The surface this nanobody covers is mostly helical, with hydrophobic patches lying among charged and polar side chains. It belongs to a response regulator transcription factor from Streptomyces cyaneofuscatus, possibly a single domain of that protein.

Target: MTNGSPVEGQGDREIPDLNLLTKREKEVLSLLPGAKADRLLARQLGISERTLRAHITSIKRKLGYRSRIEVTIAADRHQRGSSHPA

Starting nanobody: QVKLQESGGGLVQPGESLTLSCAVSVRLYGFYELGWYRQAPGKQREMVASIMNFGVTNYLDSVKGRFTVSRDNTKNTVKLQMNSLKPEDTAIYYCNAKRFGGGLVDEYWGQGTQVTVSS

All structures and outcomes here are computed, and none has been checked by experiment. Numbering runs sequentially along each chain, without an antibody scheme. Every swap is in the binder, and each step is made on, and compared with, the best design so far.

What do Tyr29→Leu and Tyr32→Asn in CDR1 do, together with Asn58→Leu in CDR2?

Prediction: The modelled interaction gets weaker. Tyr29 only grazes the target's Gln79, but Tyr32 packs against its Leu31 and Gln44 and hydrogen-bonds to the latter. Asn58 hydrogen-bonds to target Lys23, which a leucine side chain cannot do. The variant has no reliable pose, so its own contacts are unknown.

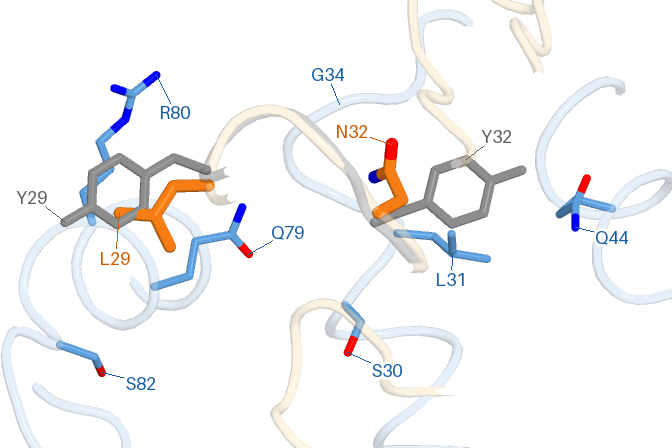
Tyr32→Asn and Tyr29→Leu near target Leu31, Gln44 and Gln79, with old side chains gray, new ones orange and target residues blue. Each close-up shows one of several predicted models, with close polar atoms joined by dashes; the text follows the consensus of the predictions, so the two can differ.

How about Asn53→Glu and Asn58→Tyr in CDR2, with Gly102→Tyr in CDR3?

Prediction: Binding is modelled as weaker, with no dependable placement. Asn53 lies against target Gln79 and makes a backbone hydrogen bond to Ser30, while Gly102 brushes target Lys36. Larger side chains may crowd these spots or disrupt Asn58's bond.

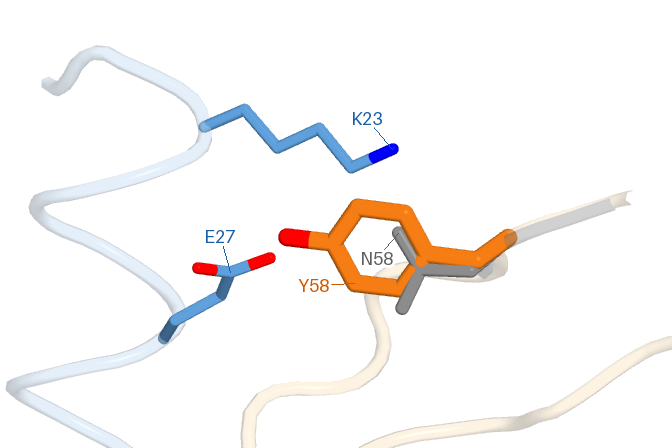
Asn58→Tyr beside target Lys23 and Glu27.

Where do Tyr32→His, Met52→Gln and Val56→Tyr lead?

Prediction: To a weaker modelled interaction and an uncertain pose. In CDR2, Met52 rests on target Glu27, Ser30 and Leu31, and Val56 on Lys26 and Glu27. Polar glutamine and bulky tyrosine may fit these seats poorly, though Tyr32's contacts are also at stake.

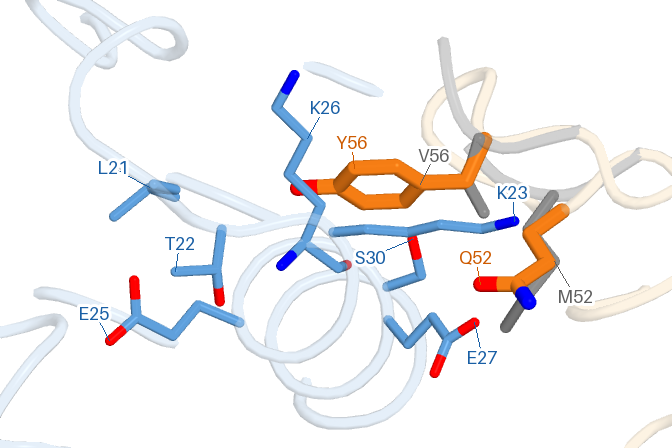
Val56→Tyr and Met52→Gln near target Lys26, Glu27 and Ser30.

What happens with Tyr29→Phe and, in CDR3, Phe100→Leu?

Prediction: The modelled interaction weakens. Phe100 covers a hydrophobic patch formed by target Leu31, Gly34, Ala35 and Leu40. Leucine is smaller, and position 29 loses a hydroxyl, but without a trustworthy pose neither can be singled out.

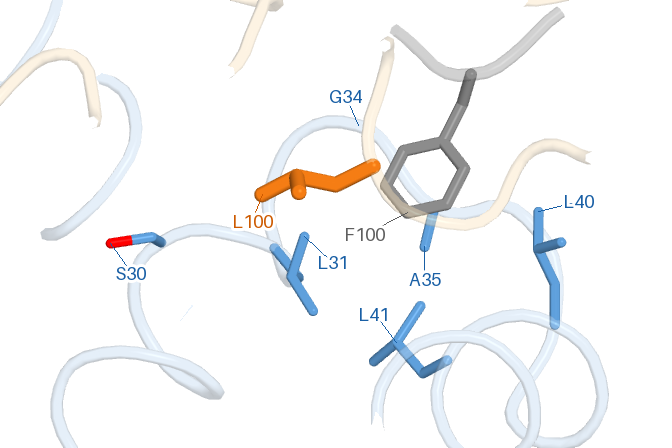
Phe100→Leu at target Leu31, Gly34, Ala35 and Leu40.

And Asn58→Tyr with the CDR3 swaps Gly103→Tyr and Val105→Ile?

Prediction: The computed interaction is weaker, and the binder's position is unresolved. Gly103 skims target Lys36 and Leu40, and Val105 sits against Gln44. Added bulk there may hurt, as may replacing Asn58.

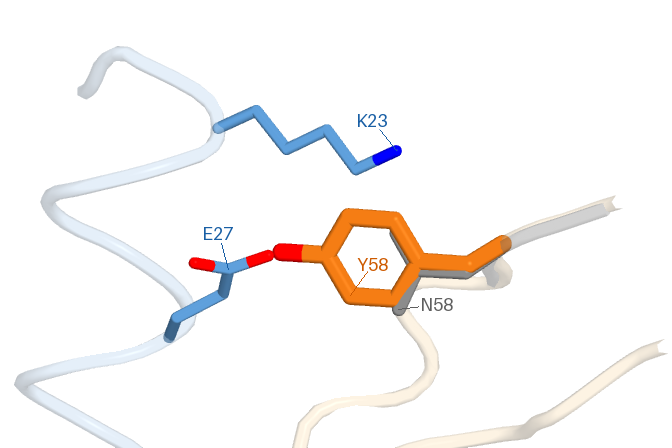
Asn58→Tyr next to target Lys23 and Glu27.

What comes of pairing Val56→Tyr with Phe100→Val?

Prediction: A weaker modelled interaction results, without a credible pose. Valine may be too short to cover Phe100's patch, or tyrosine too large beside target Lys26 and Glu27.

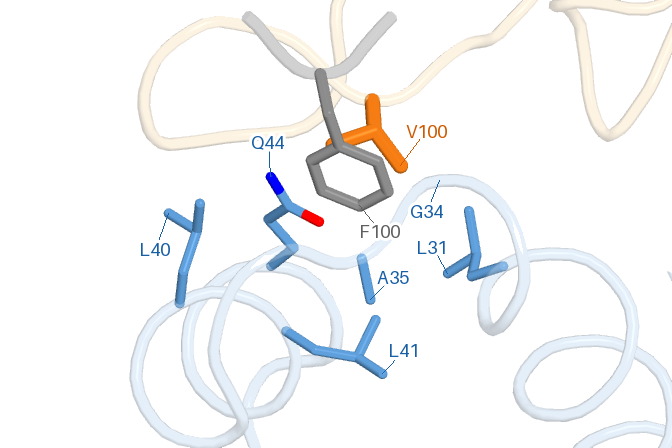
Phe100→Val among target Leu31, Ala35, Leu40 and Leu41.

How does the design respond to Leu28→Glu in CDR1 and Gly101→Glu in CDR3?

Prediction: The modelled interaction gets stronger, and both swaps are kept. Neither position had a lasting contact before. Glu28 now forms a salt bridge with target Arg80, the likelier source of the gain, while Glu101 just grazes Gly34.

The pose also shifts. Binder Gly30 gains a backbone hydrogen bond to target Ser83, and binder Phe31 settles against Asp76 and Gln79. Tyr32 gives up its packing on target Leu31 and its bond to Gln44, and Met52 leaves target Ser30.

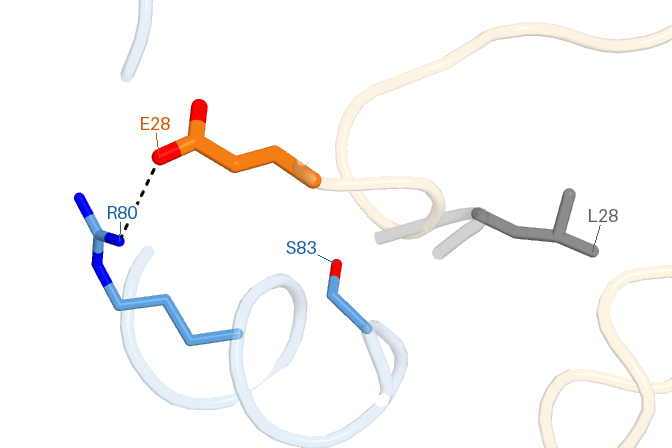
Leu28→Glu with target Arg80 and Ser83.

What follows from Asn53→Ala, Phe100→Leu and Gly103→Glu?

Prediction: The modelled interaction holds about steady, and the swaps are not kept. Ala53 trades the bond to target Ser30 and packing on His78 for packing on Gln79. Leu100 retains target Gly34 and Ala35 but loses Leu31, Leu41 and Gln44, while Glu103 turns a light touch on Leu40 into packing. Binder Phe31 gains target Pro33, and Phe54 loses Lys26. Gains and losses may simply cancel.

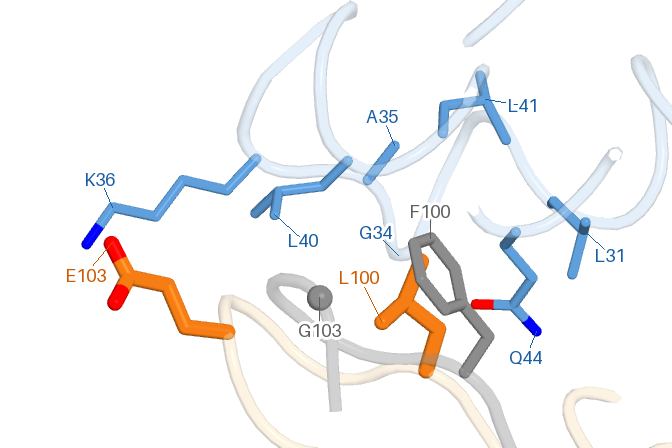
Phe100→Leu and Gly103→Glu around target Gly34, Ala35 and Leu40.

What of Phe54→Glu in CDR2, with Phe100→Met and Glu101→Asn?

Prediction: The modelled interaction becomes much weaker, with no reliable pose. Phe54 nestles among target Ile15, Leu18, Lys26, Leu29, Ser30, Ala75 and His78. Burying a charge in this largely hydrophobic pocket is probably costly, although the CDR3 swaps may contribute.

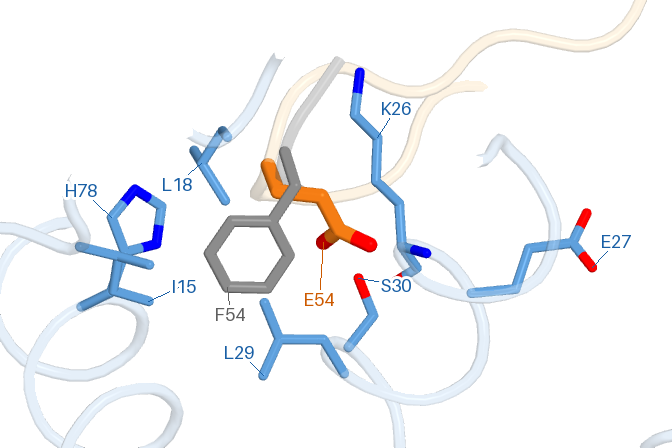
Phe54→Glu near target Ile15, Leu18, Leu29 and His78.

How do Phe54→Tyr, Thr57→Ala and Gly102→Asp fare?

Prediction: Predicted binding is far weaker, and the placement is uncertain. Tyrosine keeps the ring but adds a hydroxyl that the pocket may not accommodate. Thr57 in CDR2 bonds to target Lys23 and Gly102 to Gly34, both through backbone, so those swaps might act through loop shape.

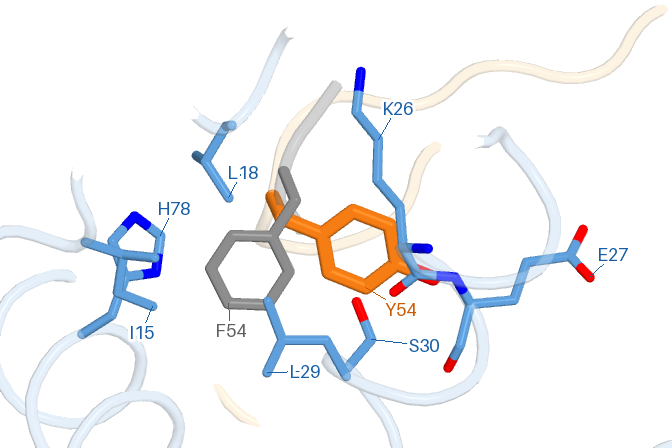
Phe54→Tyr near target Ile15, Leu18, Leu29 and Ser30.

Suppose the swaps are Phe54→Met, Asn58→Leu and Gly102→Trp: what then?

Prediction: The modelled interaction weakens sharply, and no convincing pose emerges. Methionine is hydrophobic but lacks the flat ring that fills the pocket. Leucine also removes the side chain that bonds to target Lys23, and tryptophan may crowd Gly34.

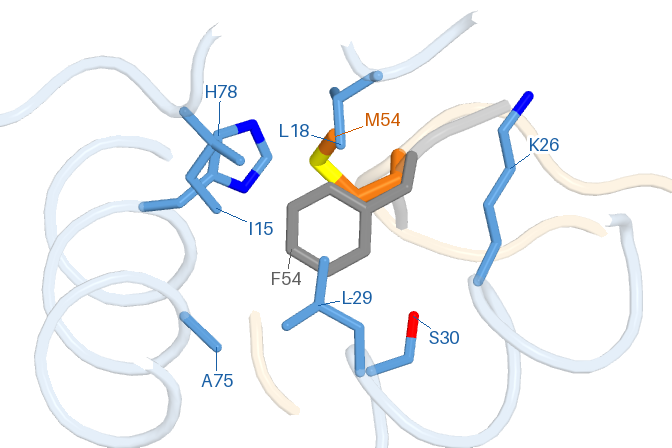
Phe54→Met near target Leu18, Leu29, Ala75 and His78.

What is the effect of Tyr29→Phe, Gly30→Ser and Asn58→Glu?

Prediction: The computed interaction is much weaker. Tyr29 and Gly30 both make backbone hydrogen bonds to target Ser83, and the loop may need glycine's flexibility to do so. Glutamate could in principle pair with target Lys23, but with the pose unresolved there is no evidence that it does.

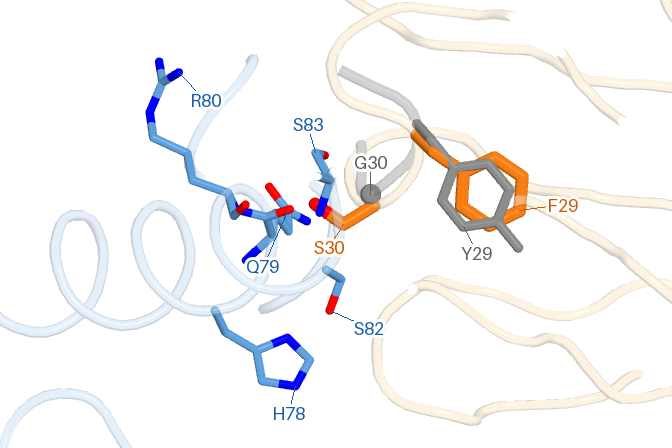
Gly30→Ser and Tyr29→Phe beside target Gln79, Arg80 and Ser83.

Which way do Glu28→Gln, Gly30→Phe and Gly102→Arg move things?

Prediction: Toward a far weaker modelled interaction, with no dependable pose. Neutral glutamine cannot keep the salt bridge to target Arg80. Both glycines also give way to large residues where the backbone closely approaches the target.

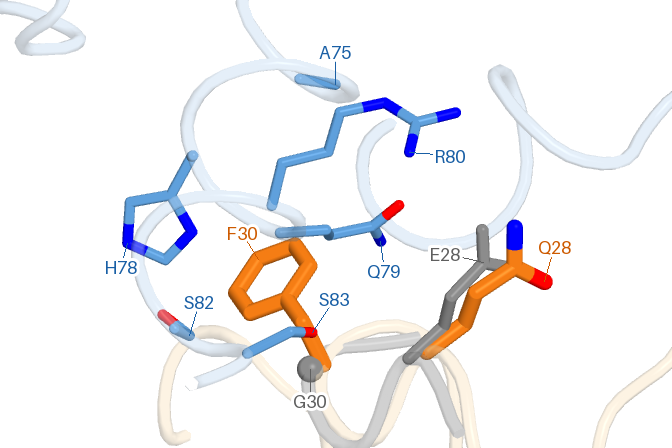
Gly30→Phe and Glu28→Gln beside target Gln79, Arg80 and Ser83.

What do Asn53→Ala and Phe100→Leu do alongside Gly102→Asn?

Prediction: The modelled interaction strengthens, and all three are carried forward. Ala53 again exchanges target Ser30 and His78 for Gln79. Leu100 covers target Leu31, Gly34 and Gln44, letting go of Ala35 and Leu41. Asn102 preserves the backbone-to-backbone bond with Gly34 and binder Gly103 adds another, while framework Asn73 loses its bond to target Ser82.

The same swaps at 53 and 100 brought no gain when paired with Gly103→Glu. This suggests that Asn102 helps here, perhaps by shaping the loop.

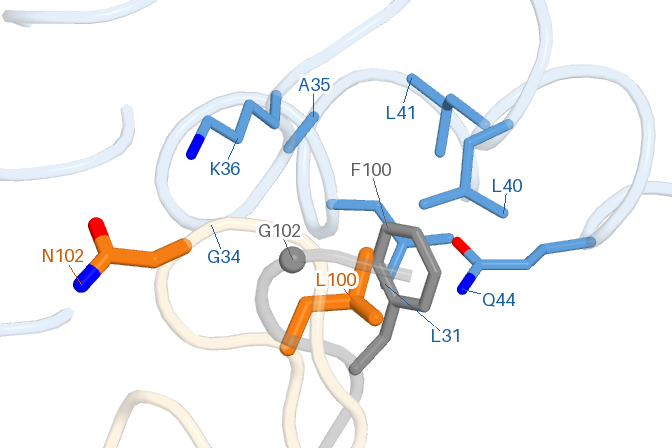
Phe100→Leu and Gly102→Asn around target Leu31, Gly34 and Gln44.

What about Thr57→Ile, with Gly103→Glu and Asp106→Tyr in CDR3?

Prediction: The modelled interaction grows stronger, and these swaps join the best design so far. Glu103 keeps the backbone bond to target Gly34, packs on Ala35 and hydrogen-bonds to the backbone of Lys36 and Ala37. A carboxylate is well suited to exposed backbone NH groups, so this may explain the gain, though the swap is not tested alone.

Ile57 retains the backbone bond to target Lys23, and position 106 has no persistent contact before or after. Leu100 moves from target Leu31 to Leu40, and Val105 packs against Gln44.

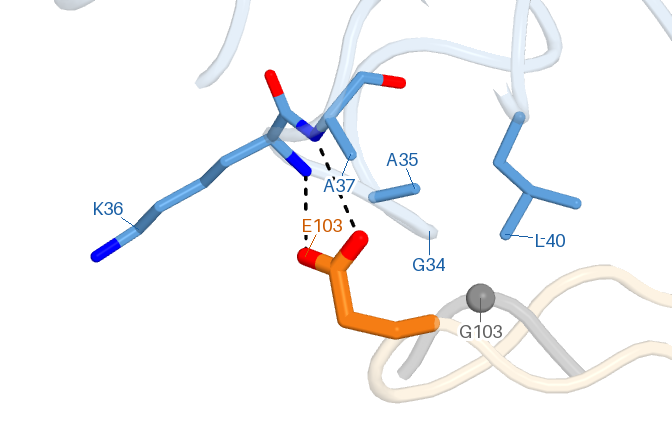
Gly103→Glu along target Gly34, Ala35, Lys36 and Ala37.

How does the design take Val26→His and Gly30→Tyr in CDR1, with Phe54→His?

Prediction: Modelled binding becomes much weaker, and the pose is unreliable. Val26 merely brushes target Ala86. Likelier causes are a polar ring in Phe54's pocket or a bulky one at Gly30, beside target Ser83.

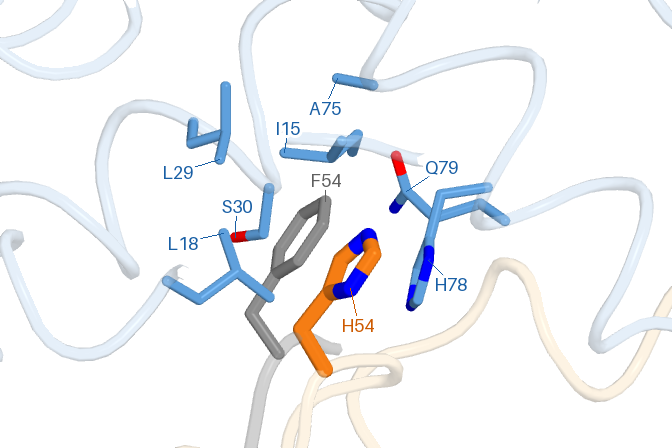
Phe54→His near target Ile15, Leu18, Leu29 and Ala75.

What happens in CDR1 with Val26→Ile and Phe31→His?

Prediction: The modelled interaction is far weaker. Ile26 loses the faint touch on target Ala86. Phe31 packs on target Pro33, Asp76, Gln79 and Arg80; histidine keeps the last two and hydrogen-bonds to Asp76, but loses Pro33. Binder Met52 also leaves target Glu27, and Val105 leaves Gln44. The new bond apparently fails to repay the lost packing.

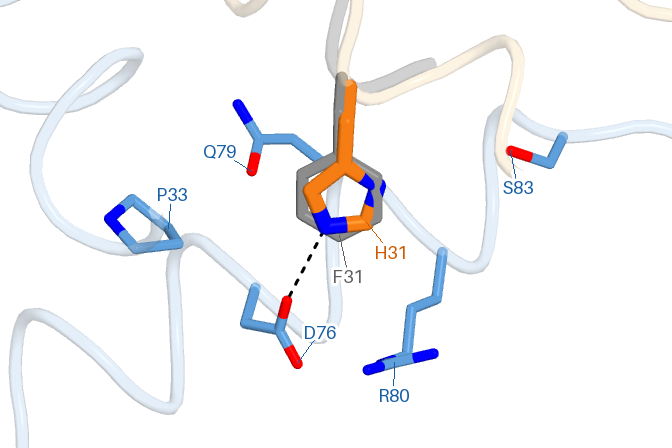
Phe31→His among target Pro33, Asp76, Gln79 and Arg80.

The best design overall carries Leu28→Glu, Asn53→Ala, Thr57→Ile, Phe100→Leu, Gly101→Glu, Gly102→Asn, Gly103→Glu and Asp106→Tyr. Its modelled interaction is far stronger than that of the starting design, with moderate confidence in the interface.

Final nanobody: QVKLQESGGGLVQPGESLTLSCAVSVREYGFYELGWYRQAPGKQREMVASIMAFGVINYLDSVKGRFTVSRDNTKNTVKLQMNSLKPEDTAIYYCNAKRLENELVYEYWGQGTQVTVSS

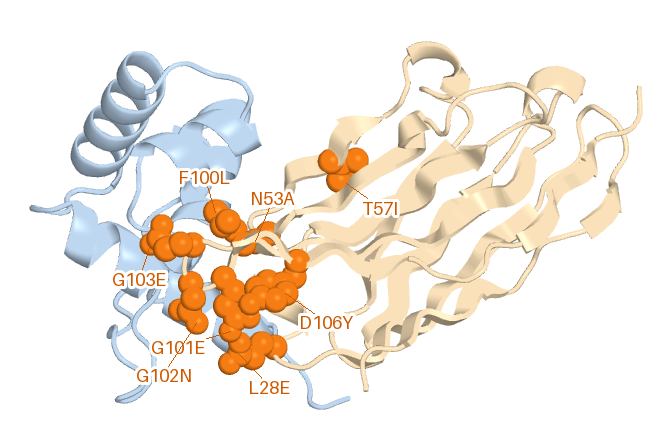
The whole final complex, with the target pale blue, the binder pale orange and side chains that differ from the start as orange spheres.

So what does this target want from a binder? Since the swaps came in groups, each preference is an inference. In CDR1, the predictions favor an acid at 28 facing target Arg80, glycine at 30 beside Ser83, and phenylalanine at 31 against Pro33 and its neighbors. In CDR2, they favor phenylalanine at 54 in the hydrophobic pocket, flanked by nonpolar Met52 and Val56, with Asn58 and the backbone of 57 bonding to target Lys23. In CDR3, they favor a hydrophobic residue such as leucine at 100, with Asn102 and Glu103 engaging the target backbone from Gly34 to Ala37.

The predictions argue against replacing Phe31, Phe54, Gly30 or Asn58, neutralizing Glu28, or putting bulky side chains at 56 or 102, since every variant that does so has a weaker modelled interaction.